Scientist: The target is a dinitrogenase iron-molybdenum cofactor biosynthesis domain-containing protein: MKIAVSATASDLDALVDPRFGRAPYFIIVDPDSMQFETMENSSGSAPGGTGISVAQAIVGKGVQAVLTGSCGPNAYEVLSVAGVQIIAGVSGTVRDAILSFKQGKLASTPAPDVPPHFGRTDELTSGH

The starting design is a 75-residue minibinder: SLEDRYFSEEEIENILALLDVALKLKKKASPEILRRIEEKFERLKRKMRYHRRRKRFEKPIRKIERGIKKLREEQ

Folding the sequences together gives this model.
Amino acid sequence: MKIAVSATASDLDALVDPRFGRAPYFIIVDPDSMQFETMENSSGSAPGGTGISVAQAIVGKGVQAVLTGSCGPNAYEVLSVAGVQIIAGVSGTVRDAILSFKQGKLASTPAPDVPPHFGRTDELTSGH
Amino acid sequence: SLEDRYFSEEEIENILALLDVALKLKKKASPEILRRIEEKFERLKRKMRYHRRRKRFEKPIRKIERGIKKLREEQ
């Protein structure tokens, strides 16, 4: 079983990145062994709609779940079609997020029924 | 105008991404996934009919058509 975690850096002590499509890294981890690889999101520093292609790449890794802060509706739809569990609202370190997942403390996020800007902050500078 | 406000490269990318995933699921893809893709594509085609730059999107549109046909055959 593998899961993906959006991350601010390439190790388990990084913080969960709050933005699925813009996270610079994803940690692809087996939560039982804690063995992991990193997937660099080369589009993570670019503005715009990178979430769809990130979701396709994540599906290609064969993960069963994604842990992230927020996930836009187009990316959510791609992951959902692939049968990938989506857990939003995750914060703290990647390591702590993985532990919370293993303990069954995290629940799947329902399909969003909000506009494409779901998960953006109320600040004008959010950009995503 | 109605012809180009809602048409975007992102809508095409979304449909192609959904097709890519659905085709990889093969016979596990639910009929609802195909219906959703078809609805999105019908909306895209209506917008494209009057789009001033529709020729630049002919290749991705044909790719969507082929993907939908293939997905129907797997249903």

How does it sit?

Colleague: Every structure and binding outcome here is computed, not measured. The binder's first helix lies against a helical patch of the target. Its Glu10 hydrogen-bonds to target Asn74, while Glu13, Asn14 and Ala17 rest against target Ile52, Asn74 and Gln56, respectively. Binder Leu18, Val21, Leu25 and Ile33 gather around target Val81, and Lys40, on the binder's second helix, forms a salt bridge with target Glu77.

Scientist: With that as the parent, what does mutating binder Leu18 to Tyr do?

Colleague: The variant is predicted to bind much more weakly. Leucine fits against target Glu77, Val78 and Val81, whereas tyrosine yields no reliable pose. Its ring may be too bulky for that space.

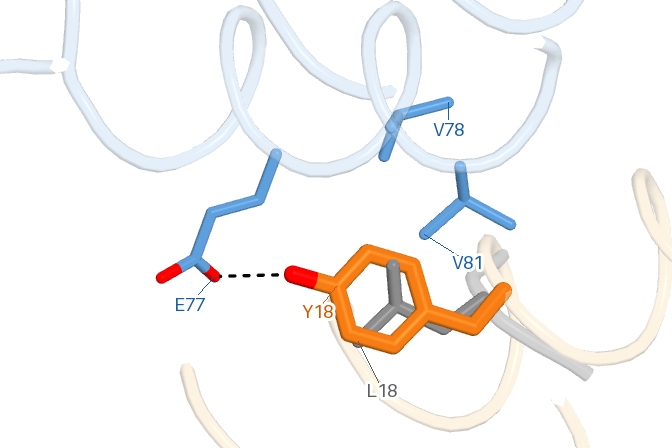
Leu18 to Tyr, with the old side chain gray, the new one orange, and target Glu77, Val78 and Val81 blue. Only one of the repeated predictions is pictured each time, with dashes for its possible hydrogen bonds; only those that persist from model to model count as bonds in the text.

Scientist: What about Glu42 to Ala, in the second helix?

Colleague: Predicted binding is about the same. Neither side chain keeps a contact with the target, which probably explains the indifference.

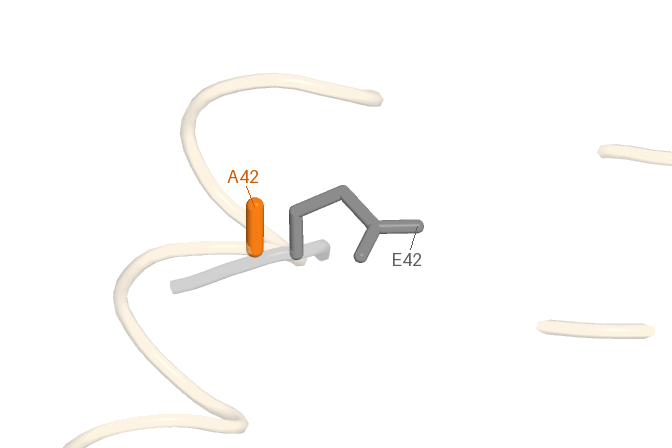
Glu42 to Ala, with no target residue close enough to draw.

Scientist: And Ala17 to Ser, in the first helix?

Colleague: It is predicted to bind far more weakly. Alanine's methyl group sits against target Gln56, but with serine the binder cannot be placed confidently. Burying a hydroxyl without a good partner may be costly.

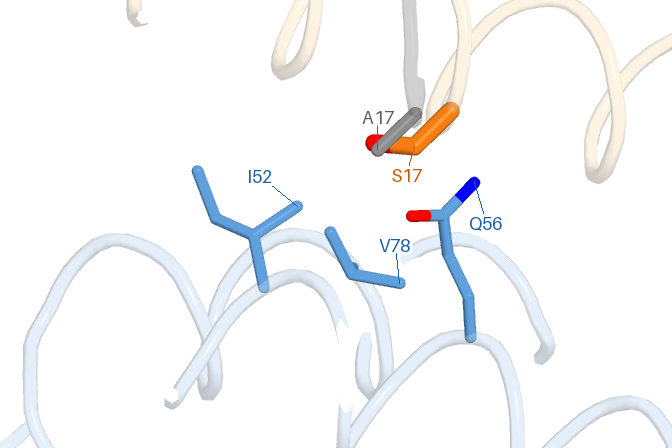
Ala17 to Ser, near target Ile52, Gln56 and Val78.

Scientist: How does Leu18 to Ile fare?

Colleague: Little change in binding is predicted, so the parent stays. Isoleucine still meets target Glu77, Val78 and Val81, though the pose shifts and binder Leu25 leaves Val81. A differently branched side chain of equal size seems acceptable.

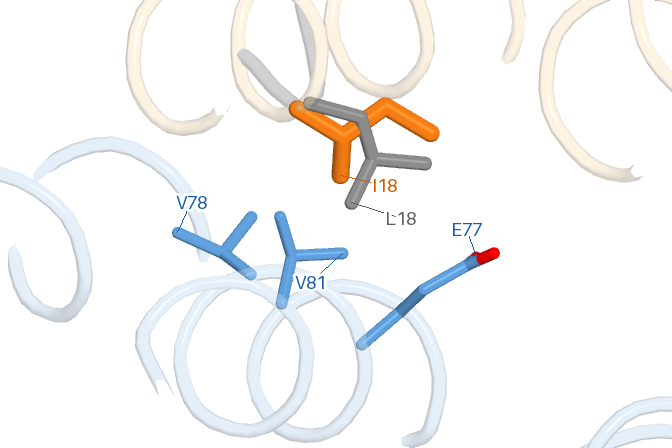
Leu18 to Ile, beside target Glu77, Val78 and Val81.

Scientist: What happens with Ala17 to Leu?

Colleague: This one is predicted to bind much more weakly. Where alanine nestles against target Gln56, leucine gives no dependable pose, suggesting there is little spare room.

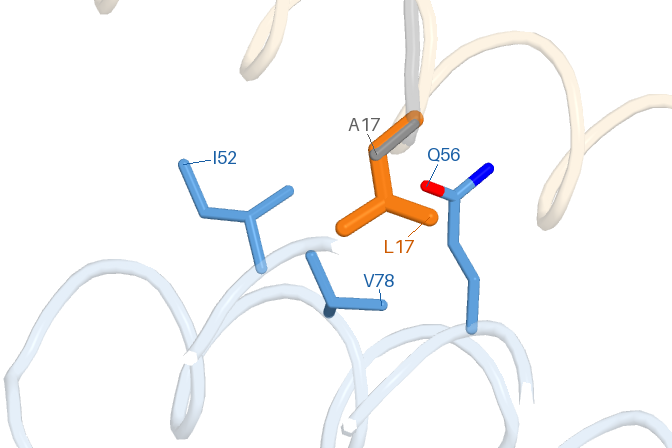
Ala17 to Leu, with target Ile52, Gln56 and Val78.

Scientist: And Leu25 to Ile, in the loop after the first helix?

Colleague: It is predicted to bind about as tightly as the parent and is not kept. The contact moves from target Val81 to Ala82, apparently an even trade of nonpolar surfaces.

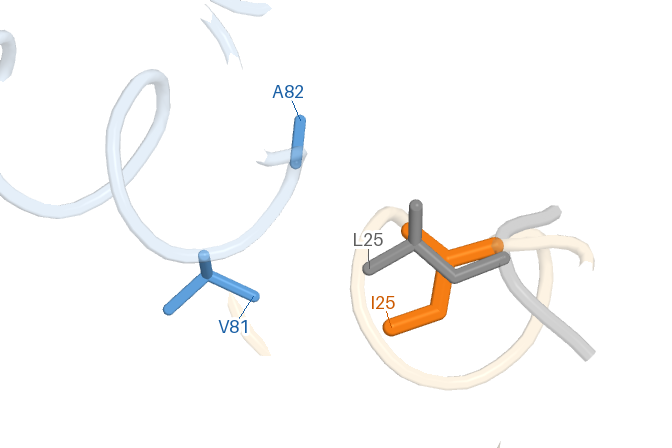
Leu25 to Ile, beside target Val81 and Ala82.

Scientist: What does Glu10 to Pro do, early in the first helix?

Colleague: The design is predicted to bind more weakly. The hydrogen bond to target Asn74 disappears, the pose shifts, and proline only grazes target Ile52. The missing bond or proline's rigid backbone could be responsible.

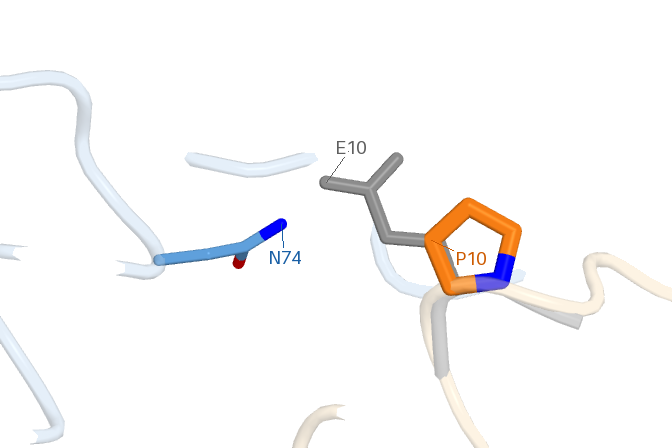
Glu10 to Pro, near target Asn74.

Scientist: Farther along that helix, what about Val21 to Phe?

Colleague: That variant is predicted to bind far more weakly. Valine lies against target Val81 and Ala82, and phenylalanine leaves the placement uncertain. Both are hydrophobic, so size is the likelier problem.

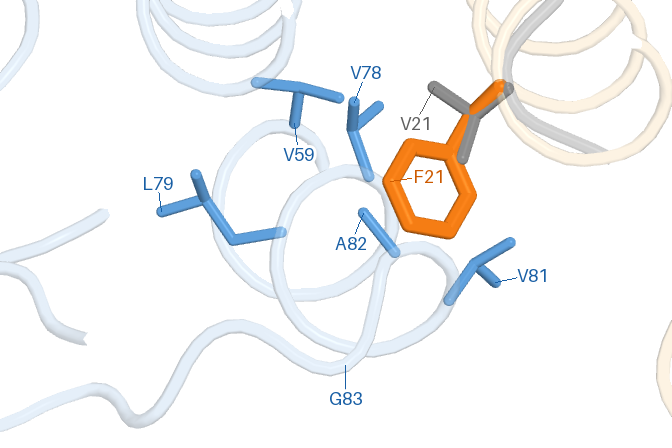
Val21 to Phe, among target residues including Val59, Val81 and Ala82.

Scientist: How does the round with Leu18 to Phe go?

Colleague: The binder is predicted to bind much more weakly. No trustworthy arrangement replaces leucine's fit against target Glu77, Val78 and Val81. Since tyrosine behaves alike, the ring itself looks like the obstacle.

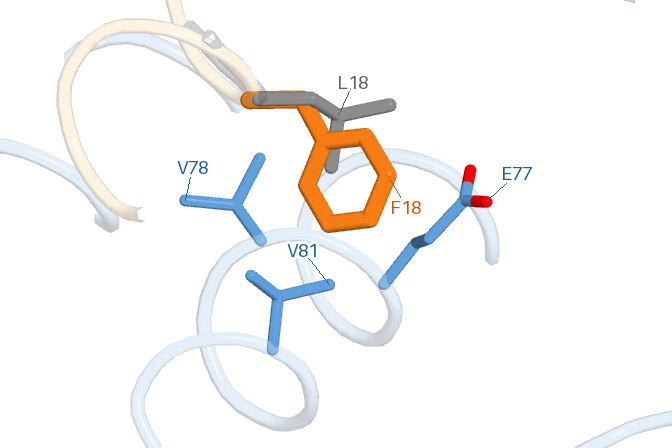
Leu18 to Phe, with target Glu77, Val78 and Val81.

Scientist: And Ile33 to Lys, in the second helix?

Colleague: It is predicted to bind more weakly. Lysine still reaches target Val81, but the binder shifts and its Leu25 loses that same valine. A flexible, charged side chain probably supports this nonpolar cluster less well.

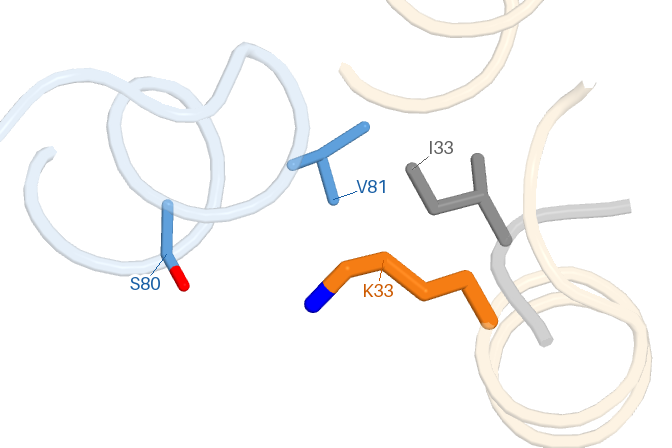
Ile33 to Lys, near target Ser80 and Val81.

Scientist: What about Glu13 to Arg, in the first helix?

Colleague: Predicted binding hardly changes, and the parent stands. Arginine only brushes target Ile52, which glutamate leans on, but in the shifted pose binder Val21 gains target Val59 and binder Leu25 gains target Ala82. These changes may cancel.

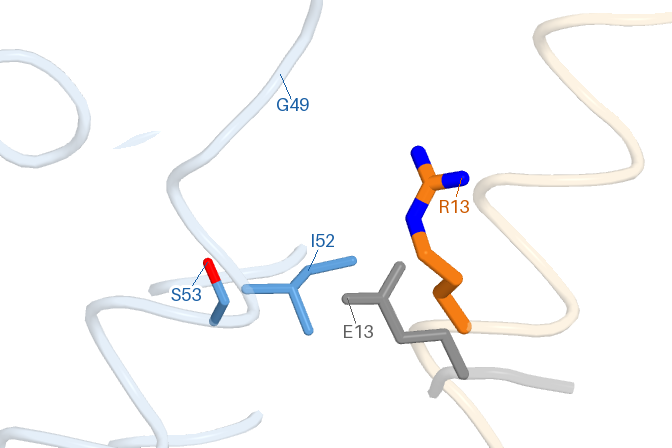
Glu13 to Arg, with target Gly49, Ile52 and Ser53.

Scientist: Next door, what does Asn14 to Asp do?

Colleague: With aspartate, the design is predicted to bind far more weakly. Asparagine rests on target Asn74, while its replacement gives no convincing pose. Their shapes are nearly identical, which points to the new charge or the lost hydrogen-bond donor.

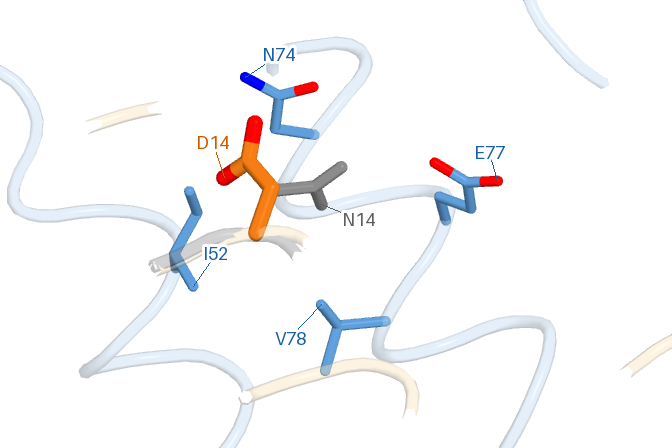
Asn14 to Asp, near target Ile52, Asn74, Glu77 and Val78.

Scientist: And Lys70 to Arg, in the third helix?

Colleague: The prediction is essentially unchanged binding. The charge is preserved, and neither residue consistently touches the target.

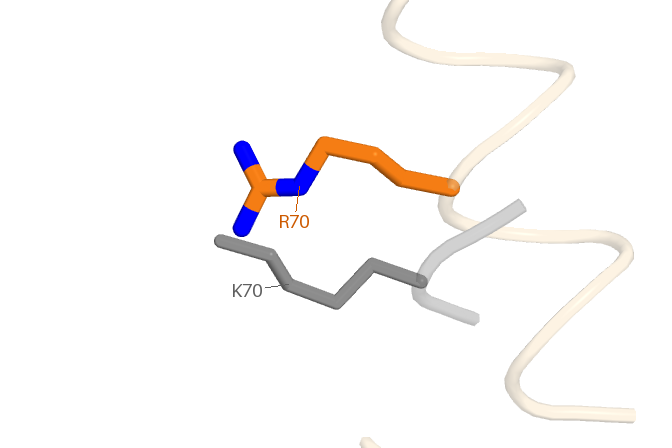
Lys70 to Arg, with no target residue within drawing range.

Scientist: What comes of Arg36 to Asp, in the second helix?

Colleague: It is predicted to bind about equally well, so arginine stays. A glancing contact with target Glu77 goes, as does binder Leu25's contact with target Val81. Neither seems essential in this parent.

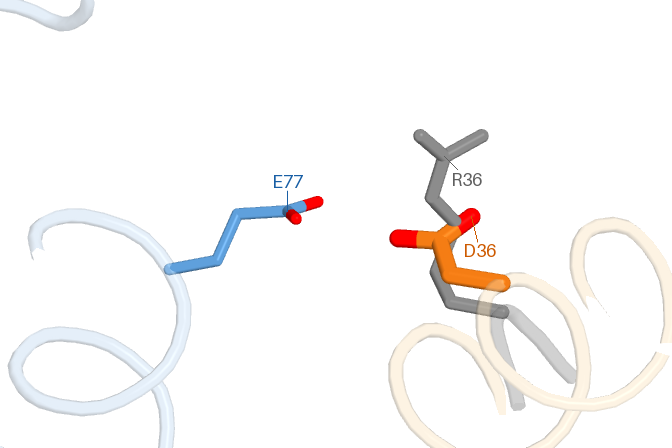
Arg36 to Asp, near target Glu77.

Scientist: How about Leu18 to Glu?

Colleague: This variant is predicted to bind more tightly and becomes the parent. Glutamate keeps leucine's contacts with target Val78 and Val81, but brings its negative charge near target Glu77, which should be unfavorable. Its own contacts therefore don't explain the gain, though the shifted pose might. Binder Asn14 now hydrogen-bonds to the backbone of target Asn74, and binder Ala17 and Val21 reach target Val78 and Val59, respectively, while binder Leu25 leaves target Val81.

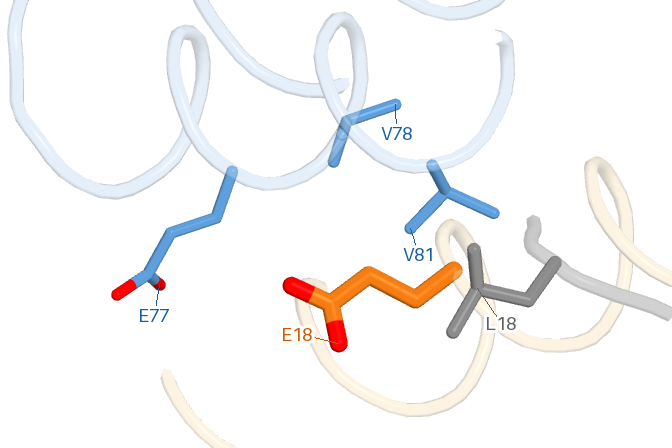
Leu18 to Glu, beside target Glu77, Val78 and Val81.

Scientist: On that parent, what does Glu13 to Leu do?

Colleague: It is predicted to bind much more weakly. Glutamate lies against target Ile52, and although leucine looks a natural partner for isoleucine, no reliable pose emerges. The contacts don't explain this; arginine's tolerance in the earlier parent hints that a long, polar side chain suits the position.

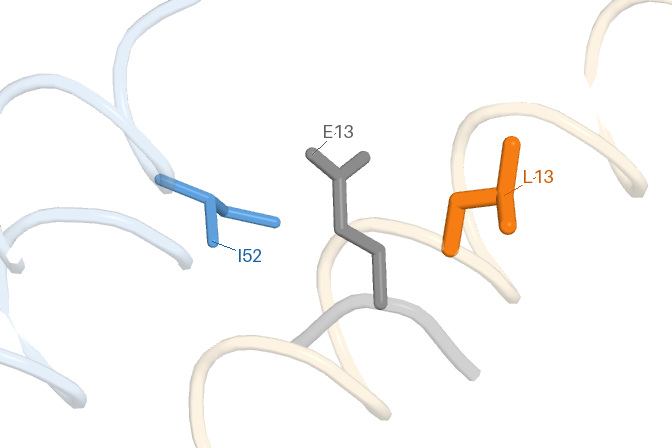
Glu13 to Leu, next to target Ile52.

Scientist: And Glu10 to Thr?

Colleague: The threonine variant is predicted to bind far more weakly, and its placement is uncertain. Threonine may be too short to reproduce glutamate's hydrogen bond to target Asn74, a bond proline also gives up.

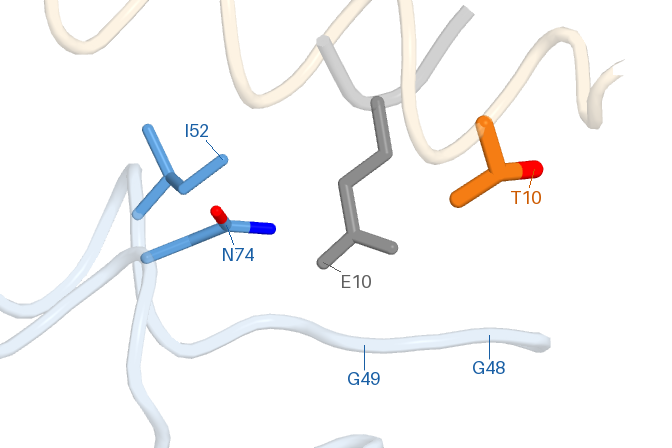
Glu10 to Thr, with target Gly48, Gly49, Ile52 and Asn74.

Scientist: What happens with Asn14 to Leu?

Colleague: It is predicted to bind more tightly, so Leu14 joins Glu18 in the parent. Leucine gives up the hydrogen bond to target Asn74's backbone but stays against that residue and adds target Ile52, while binder Ala17 loses target Val78. Burying nonpolar surface probably outweighs the losses, which would also fit aspartate's poor result here.

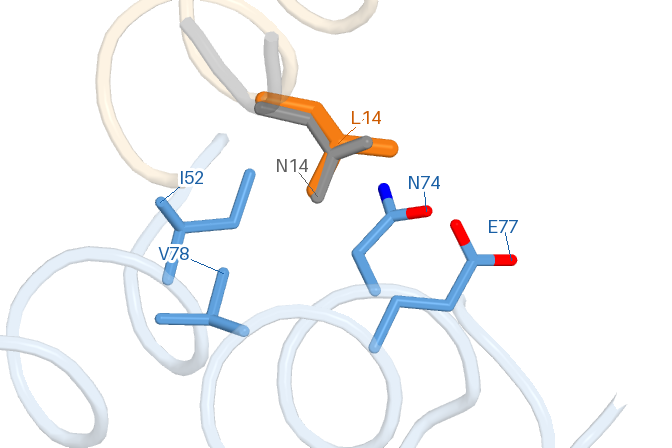
Asn14 to Leu, among target Ile52, Asn74, Glu77 and Val78.

Scientist: And Ala17 to Arg?

Colleague: That design is predicted to bind much more weakly. Alanine's fit against target Gln56 gives way to no dependable pose. As with serine and leucine, anything beyond a methyl group seems hard to accommodate.

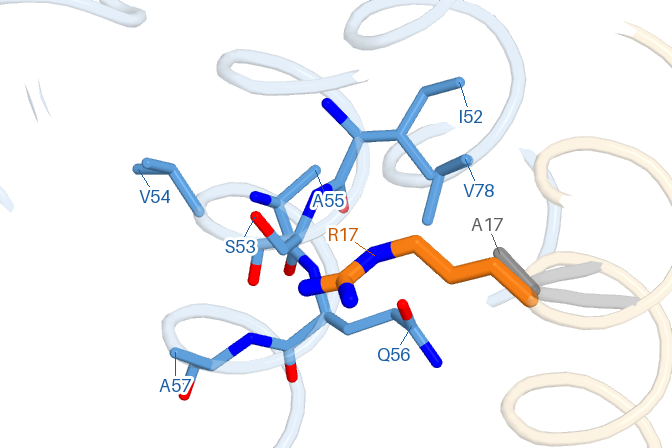
Ala17 to Arg, near target residues including Ile52, Gln56 and Val78.

Scientist: Which design comes out best overall?

Colleague: The one carrying Asn14 to Leu and Leu18 to Glu: SLEDRYFSEEEIELILAELDVALKLKKKASPEILRRIEEKFERLKRKMRYHRRRKRFEKPIRKIERGIKKLREEQ

It is predicted to bind far more tightly than the starting design. Its confidently modelled interface includes hydrogen bonds from binder Asp20 to target Gln56 and from binder Arg36 to target Ser80.

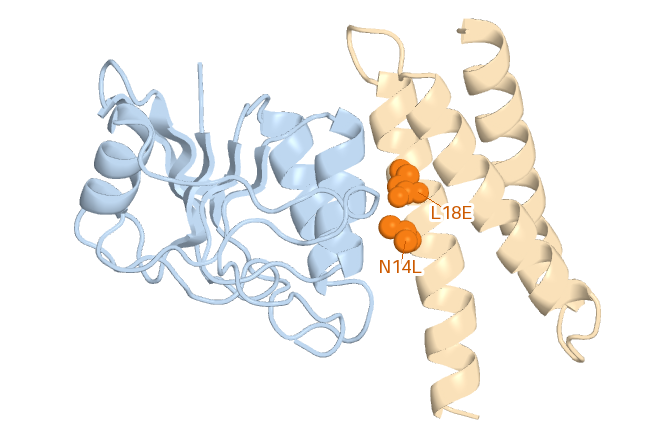
The final complex, with the target pale blue, the binder pale orange, and the changed side chains Leu14 and Glu18 as orange spheres.

Scientist: So what does this target want from a binder?

Colleague: The predictions favor a closely fitted first helix. That means Glu10 hydrogen-bonding to target Asn74, a nonpolar Leu14 spanning target Ile52 and Asn74, a tiny Ala17 against target Gln56, and a compact Val21 among target Val59, Val81 and Ala82. Binder position 18 does best with glutamate, possibly through a change of pose, and position 13 seems to suit long, polar residues. From the second helix, hydrophobic Ile33 covers target Val81, and Lys40 pairs with target Glu77, although no mutation tests that salt bridge.

On the binder, the predictions argue against aromatic rings at 18 or 21, anything larger than alanine at 17, aspartate at 14, leucine at 13, lysine at 33, and proline or threonine at 10.